Client: An asparagine on a target helix sits among residues from all three binding loops of this nanobody. What are we looking at?

Consultant: The target is profilin from Sordariales. Every structure and binding effect here is computed, and none is measured.

Target: MAYAKSFSARYADEKTILDQLNKIFPMSTGVAIIYQRGRFICSTPRELTREESSAIKAAIKANHYDDDGL

Starting nanobody: QVQLVESGGGLVQAGGSLRLSCAASGRTSSSTGMGWFRQAPGKEREFVAVVLLSDGSTDYAHSVKGRFTISRDNAKNTVYLQMNSLKPEDTAVYYCAVKAFLSGILNWRYWGQGTQVTVSS

Backbone model:
Amino acid sequence: MAYAKSFSARYADEKTILDQLNKIFPMSTGVAIIYQRGRFICSTPRELTREESSAIKAAIKANHYDDDGL
Amino acid sequence: QVQLVESGGGLVQAGGSLRLSCAASGRTSSSTGMGWFRQAPGKEREFVAVVLLSDGSTDYAHSVKGRFTISRDNAKNTVYLQMNSLKPEDTAVYYCAVKAFLSGILNWRYWGQGTQVTVSS
């Protein structure tokens, strides 16, 4: 059974999300990242915890700091 | 397109140690982790250890934690498995594997031929 969570691609690149998911699921398979309609849709083998989702969002924000420049 | 060559397997007495090596060659740009699996006769292949390429963090199967250590030599593109306090139940063919992100999927994609580890009581 796979679980889905999406993140806006406006402020994120695929590698940031990939590195975070690989850290959350280091030994397992069943992780996919698909780009659709301005979002990265992540398929995972279990539901991400609130803490895990927050860590991904924080990594996106930190990586995007210089790009936003505003 | 990644080739993996394992070495260091053999016969050892219970309580002994072995160090496995796995040399990776070929195109590695999609690789995200390197690790070890094992398969005993009549059993399914099971995860043993992984090292992530992004930050060098490691993880282990519960059955080997505290006894086995995975490490990586980035200069030689080589991963090692130090196996201490070996038990007869560690007897298996050990496979090196590479985790890669290809076509949107993060999966254990490349596999070595395996090296036999036999632990006698």

Numbering runs sequentially along each chain. That asparagine is target N22, and the site extends from its helix through the F25 to T29 loop onto a strand, V31 to I33.

Client: The first candidate is S54V/K99R. Binder S54, in CDR2, grazes target D19, while K99, in CDR3, hydrogen-bonds to N22 and the backbone of F25, P26 and S28.

Consultant: The pair is expected to reduce affinity. V54 rests against D19, and R99 trades the P26 bond for packing. A greasy group beside a carboxylate may be unfavorable, but neither mutation is isolated.

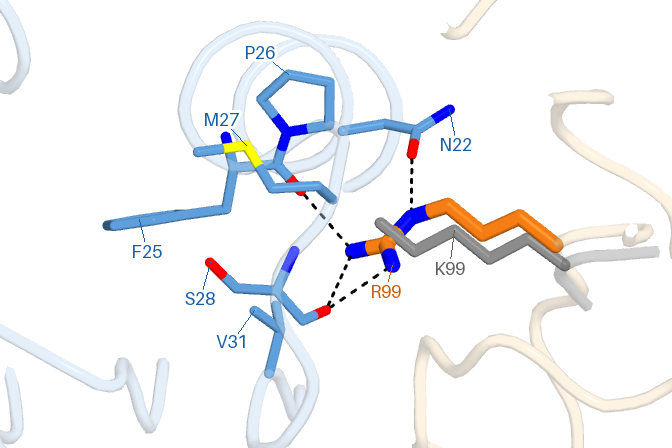
K99R near target N22, the F25 to S28 loop and V31, with the old side chain gray, the new orange and the target blue. Here and below, any dashes link polar atoms that lie close in one sampled model; the text goes by what most predictions agree on, which may be fewer bonds.

Client: What about N107T, where CDR3 leans on target T29?

Consultant: Expected affinity is essentially unchanged. Threonine keeps that contact, which apparently doesn't require an amide.

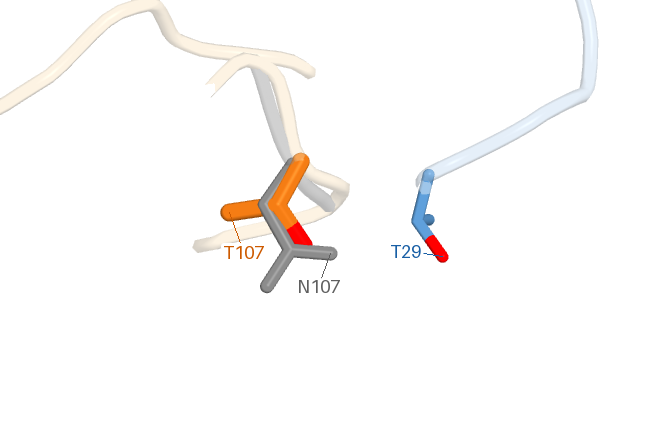
N107T beside target T29.

Client: And L106Y? This CDR3 leucine nestles against target L18, N22 and V31, and shares a backbone hydrogen bond with V31.

Consultant: It is expected to reduce affinity sharply. No reliable binding arrangement emerges, perhaps because the rigid ring cannot fit where a branched leucine does.

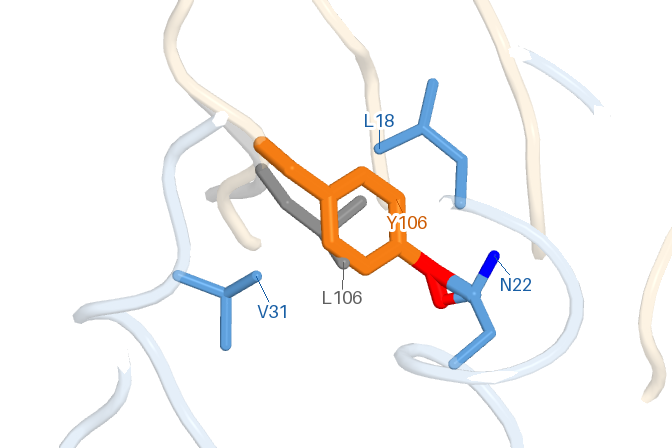
L106Y with target L18, N22 and V31.

Client: K99R/N107D alters the lysine that bonds to the target loop and the asparagine on T29.

Consultant: Together they should leave predicted affinity about level. R99 again packs against P26 instead of bonding to it, D107 still meets T29, and binder W108 gains contact with target M27. The starting design remains the incumbent.

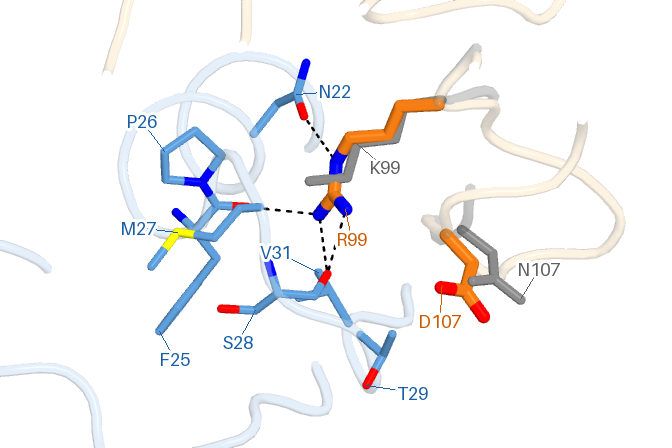
K99R/N107D with target N22, the F25 to T29 loop and V31.

Client: T32Q/L106W changes that leucine again, plus a CDR1 threonine making two hydrogen bonds to target N22.

Consultant: A large reduction in affinity is expected, and the modelled placement is uncertain. Both replacements are bigger and could crowd N22, though their effects can't be separated.

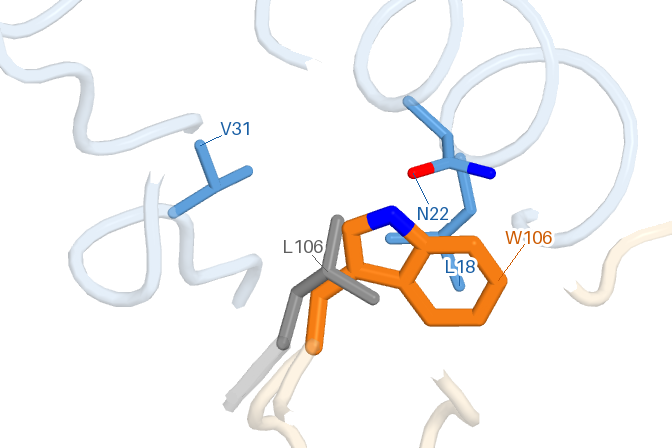
L106W with target L18, N22 and V31.

Client: How does L52R fare? The CDR2 leucine lies against target N22, K23 and P26.

Consultant: It is expected to reduce affinity greatly, with no dependable docked position. Arginine probably spoils nonpolar packing while bringing positive charge near K23.

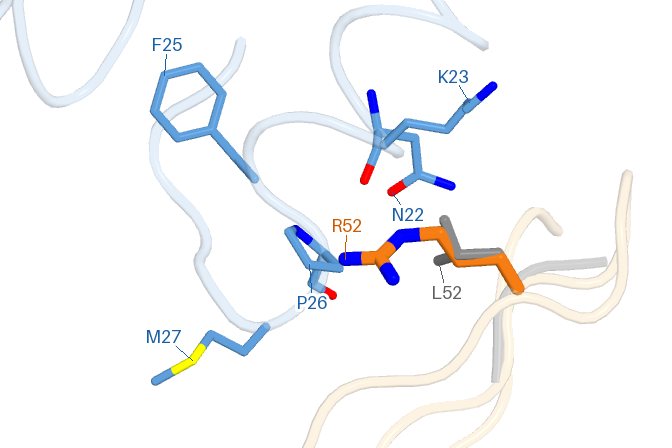
L52R laid onto the earlier design's pose, with target N22, K23 and F25 to M27.

Client: F101A replaces the CDR3 ring that touches target E14, L18 and I33.

Consultant: Expect a steep reduction in affinity. The complex is no longer convincingly predicted, presumably because a methyl group cannot bridge the helix and strand.

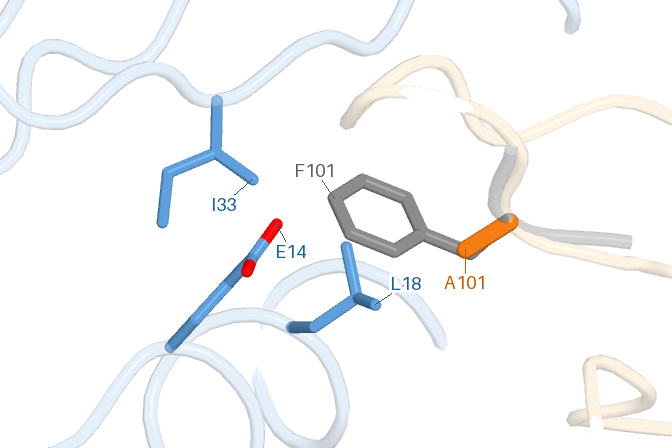
F101A with target E14, L18 and I33.

Client: What of S54G, at the serine skimming target D19?

Consultant: That is expected to reduce affinity. Glycine brushes target K15 instead. Such faint contacts explain little, so serine may matter for the shape of CDR2.

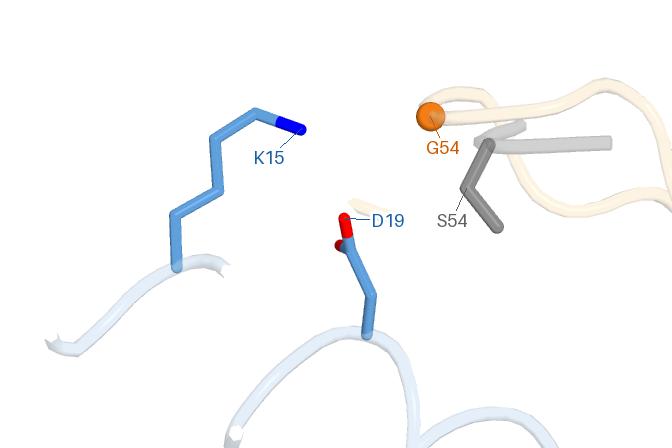
S54G near target K15 and D19.

Client: V50G/L106A shrinks both the CDR2 valine on target P26 and the leucine between helix and strand.

Consultant: Affinity is expected to be much reduced. A106 keeps only its backbone bond, and G50 just grazes M27. Binder F47 and D59 gain loop contacts, but T32 loses its bonds to N22 and L52 leaves K23. Removing this much nonpolar bulk seems to shift the binder.

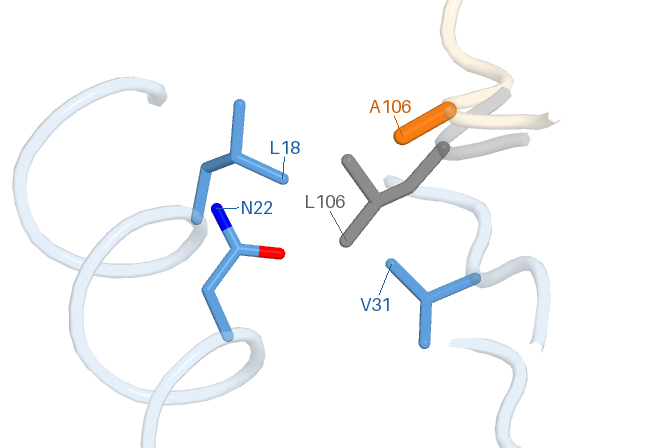
L106A with target L18, N22 and V31.

Client: And G104N? This CDR3 glycine pairs backbone to backbone with target I33.

Consultant: The expected effect is reduced affinity, although the bond survives. A side chain may be awkward so close to the strand, or the loop may need glycine's flexibility.

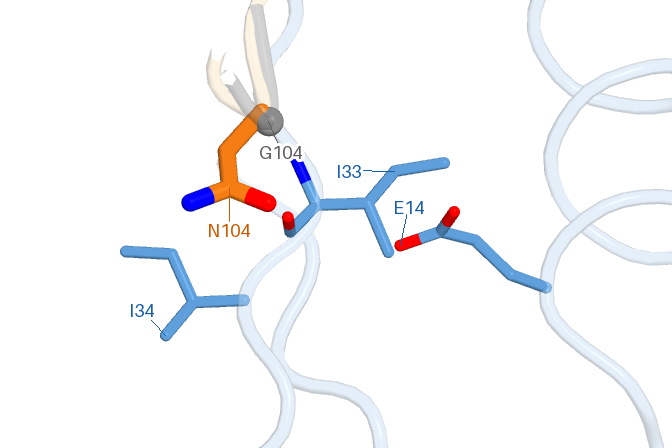
G104N with target E14, I33 and I34.

Client: S54D puts an acid at the serine bordering target D19.

Consultant: It is expected to reduce affinity. Aspartate forms a salt bridge with target K23 but also presses against D19, where repulsion may outweigh the gain.

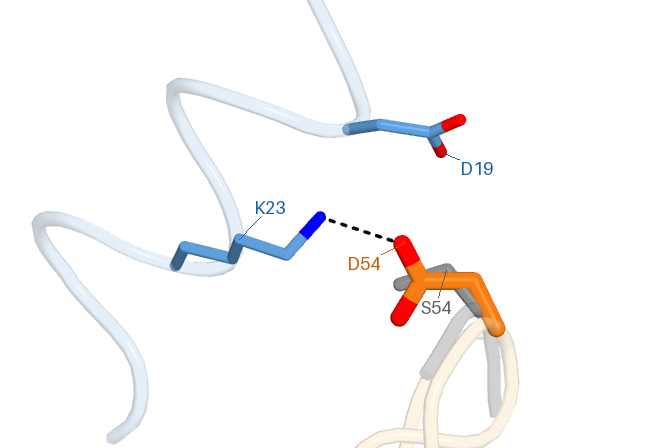
S54D with target D19 and K23.

Client: What happens with G104I, at the glycine bonded to target I33?

Consultant: Here the expected reduction in affinity is large, and no trustworthy pose appears. As with asparagine, there may be too little room, and branching near the backbone would aggravate that.

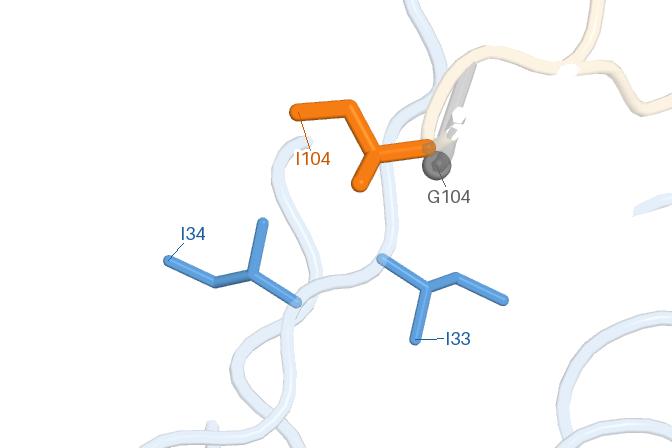
G104I with target I33 and I34.

Client: S54A/I105A trims two light contacts, the serine's with target D19 and a CDR3 isoleucine's with V31 and A32.

Consultant: This candidate is expected to reduce affinity. Both alanines keep those faint contacts, but binder N107 lets go of T29. The contacts don't reveal which mutation is responsible.

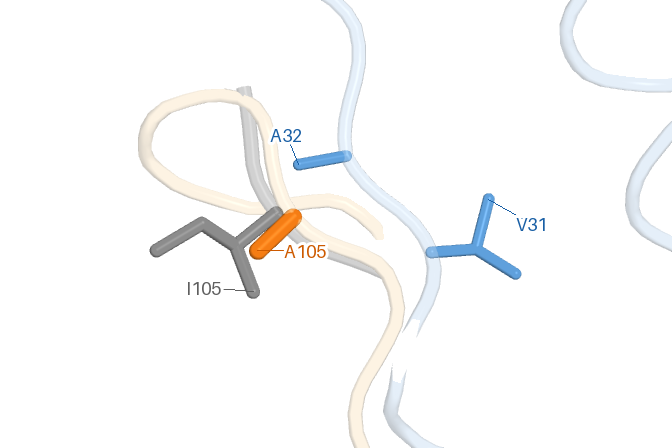
I105A with target V31 and A32.

Client: V50T/L106Q adds polarity at the valine on target P26 and the leucine on L18, N22 and V31.

Consultant: The combination is expected to reduce affinity markedly and gives no credible arrangement. Sizes are similar, so burying polar groups is a plausible cost at either position.

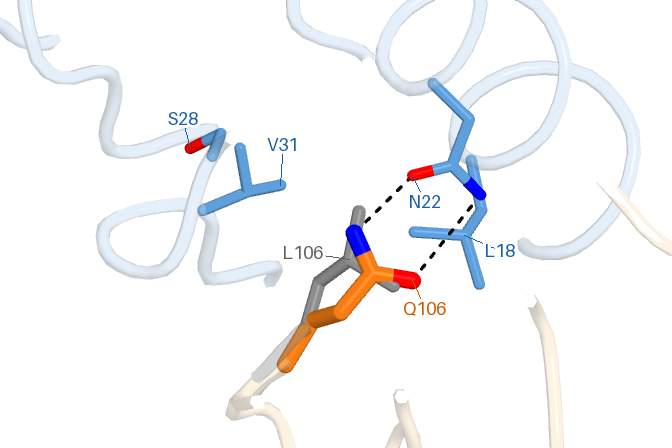
L106Q with target L18, N22, S28 and V31.

Client: D59Y/K99R changes a CDR2 aspartate resting on target P26, along with the lysine bonded to N22 and the loop.

Consultant: This pair is expected to enhance affinity and becomes the incumbent. Y59 sits on P26, and aromatic rings generally suit proline. R99 bonds to N22 and the backbone of F25, M27 and S28. Both R99 and W108 pack against M27, while T32 loses one bond to N22. Earlier K99R pairs brought no gain, which hints at tyrosine, but neither mutation appears alone.

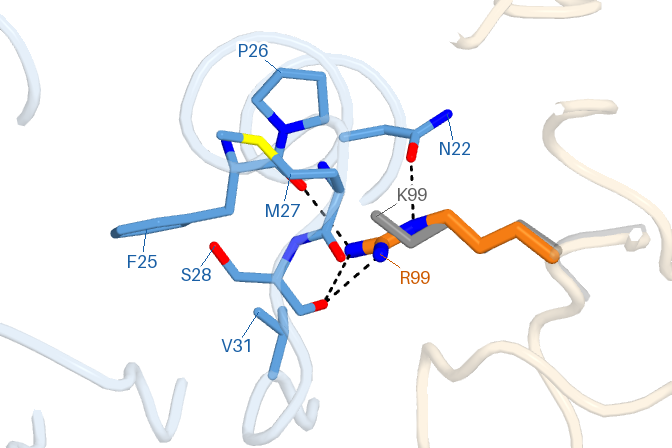
K99R with target N22, the F25 to S28 loop and V31.

Client: On that incumbent, what does N107D do at the contact with target T29?

Consultant: Enhanced affinity is expected, so it is carried forward. D107 stays on T29, and R99 adds packing against P26. The acid may help position the arginine, though K99R/N107D was neutral without Y59, so context appears to matter.

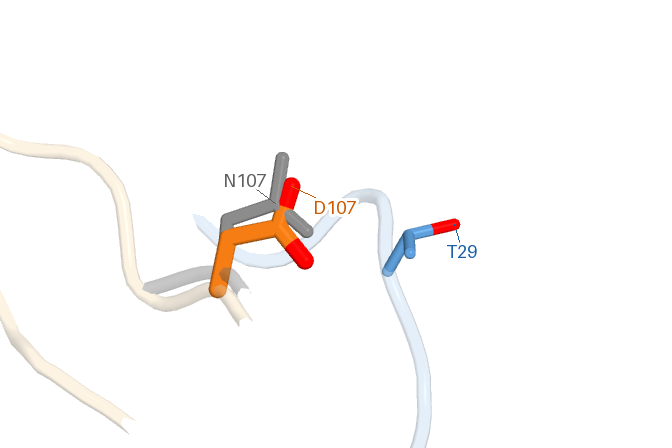
N107D beside target T29.

Client: And R109F, at a CDR3 arginine with no lasting target contact?

Consultant: It is expected to enhance affinity and is kept. F109 has no stable contact either, but R99 gains a hydrogen bond to the P26 backbone. The effect is probably indirect, perhaps through the shape of CDR3.

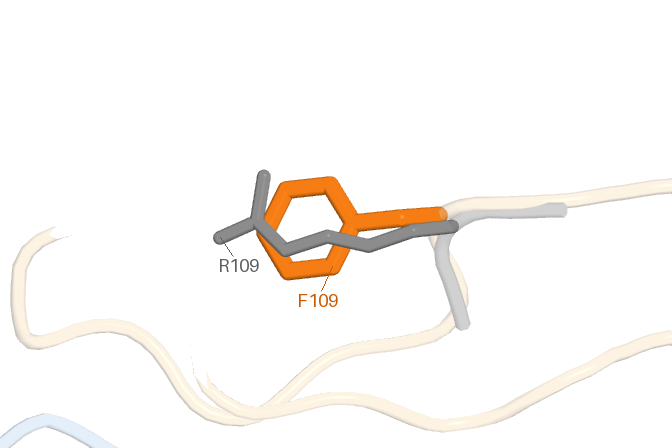
R109F, with no target residue close enough to be drawn.

Client: Which design comes out best?

Consultant: The one carrying D59Y/K99R/N107D/R109F. It is expected to enhance affinity greatly over the start, and its interface is confidently predicted.

Final nanobody: QVQLVESGGGLVQAGGSLRLSCAASGRTSSSTGMGWFRQAPGKEREFVAVVLLSDGSTYYAHSVKGRFTISRDNAKNTVYLQMNSLKPEDTAVYYCAVRAFLSGILDWFYWGQGTQVTVSS

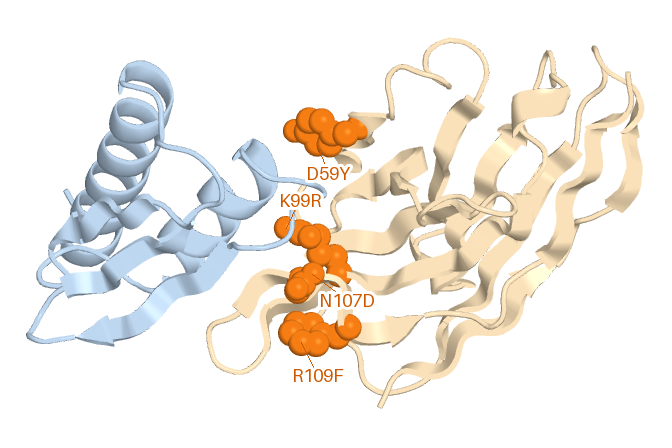
The final complex, with the target pale blue, the binder pale orange and the mutated side chains as orange spheres.

Client: So what does this target want from a binder?

Consultant: The predictions favor nonpolar packing around a hydrogen-bonded center. On the binder, that means an aromatic F101 over target L18 and I33, a leucine at 106 against L18, N22 and V31, and another at 52 beside N22 and K23. G104 and L106 pair with the target strand, while T32 bonds to N22 and D55 forms a salt bridge with K23.

At the target loop, they favor V50 and Y59 on P26, F47 and W108 on M27, and R99 donating hydrogen bonds to N22 and the backbone. D107 and F109 help in that setting.

They disfavor adding a side chain at 104, stripping the ring from 101, placing arginine at 52, or replacing S54. Every candidate that makes L106 bulkier, smaller or polar is also predicted to bind far more weakly, though only tyrosine appears on its own.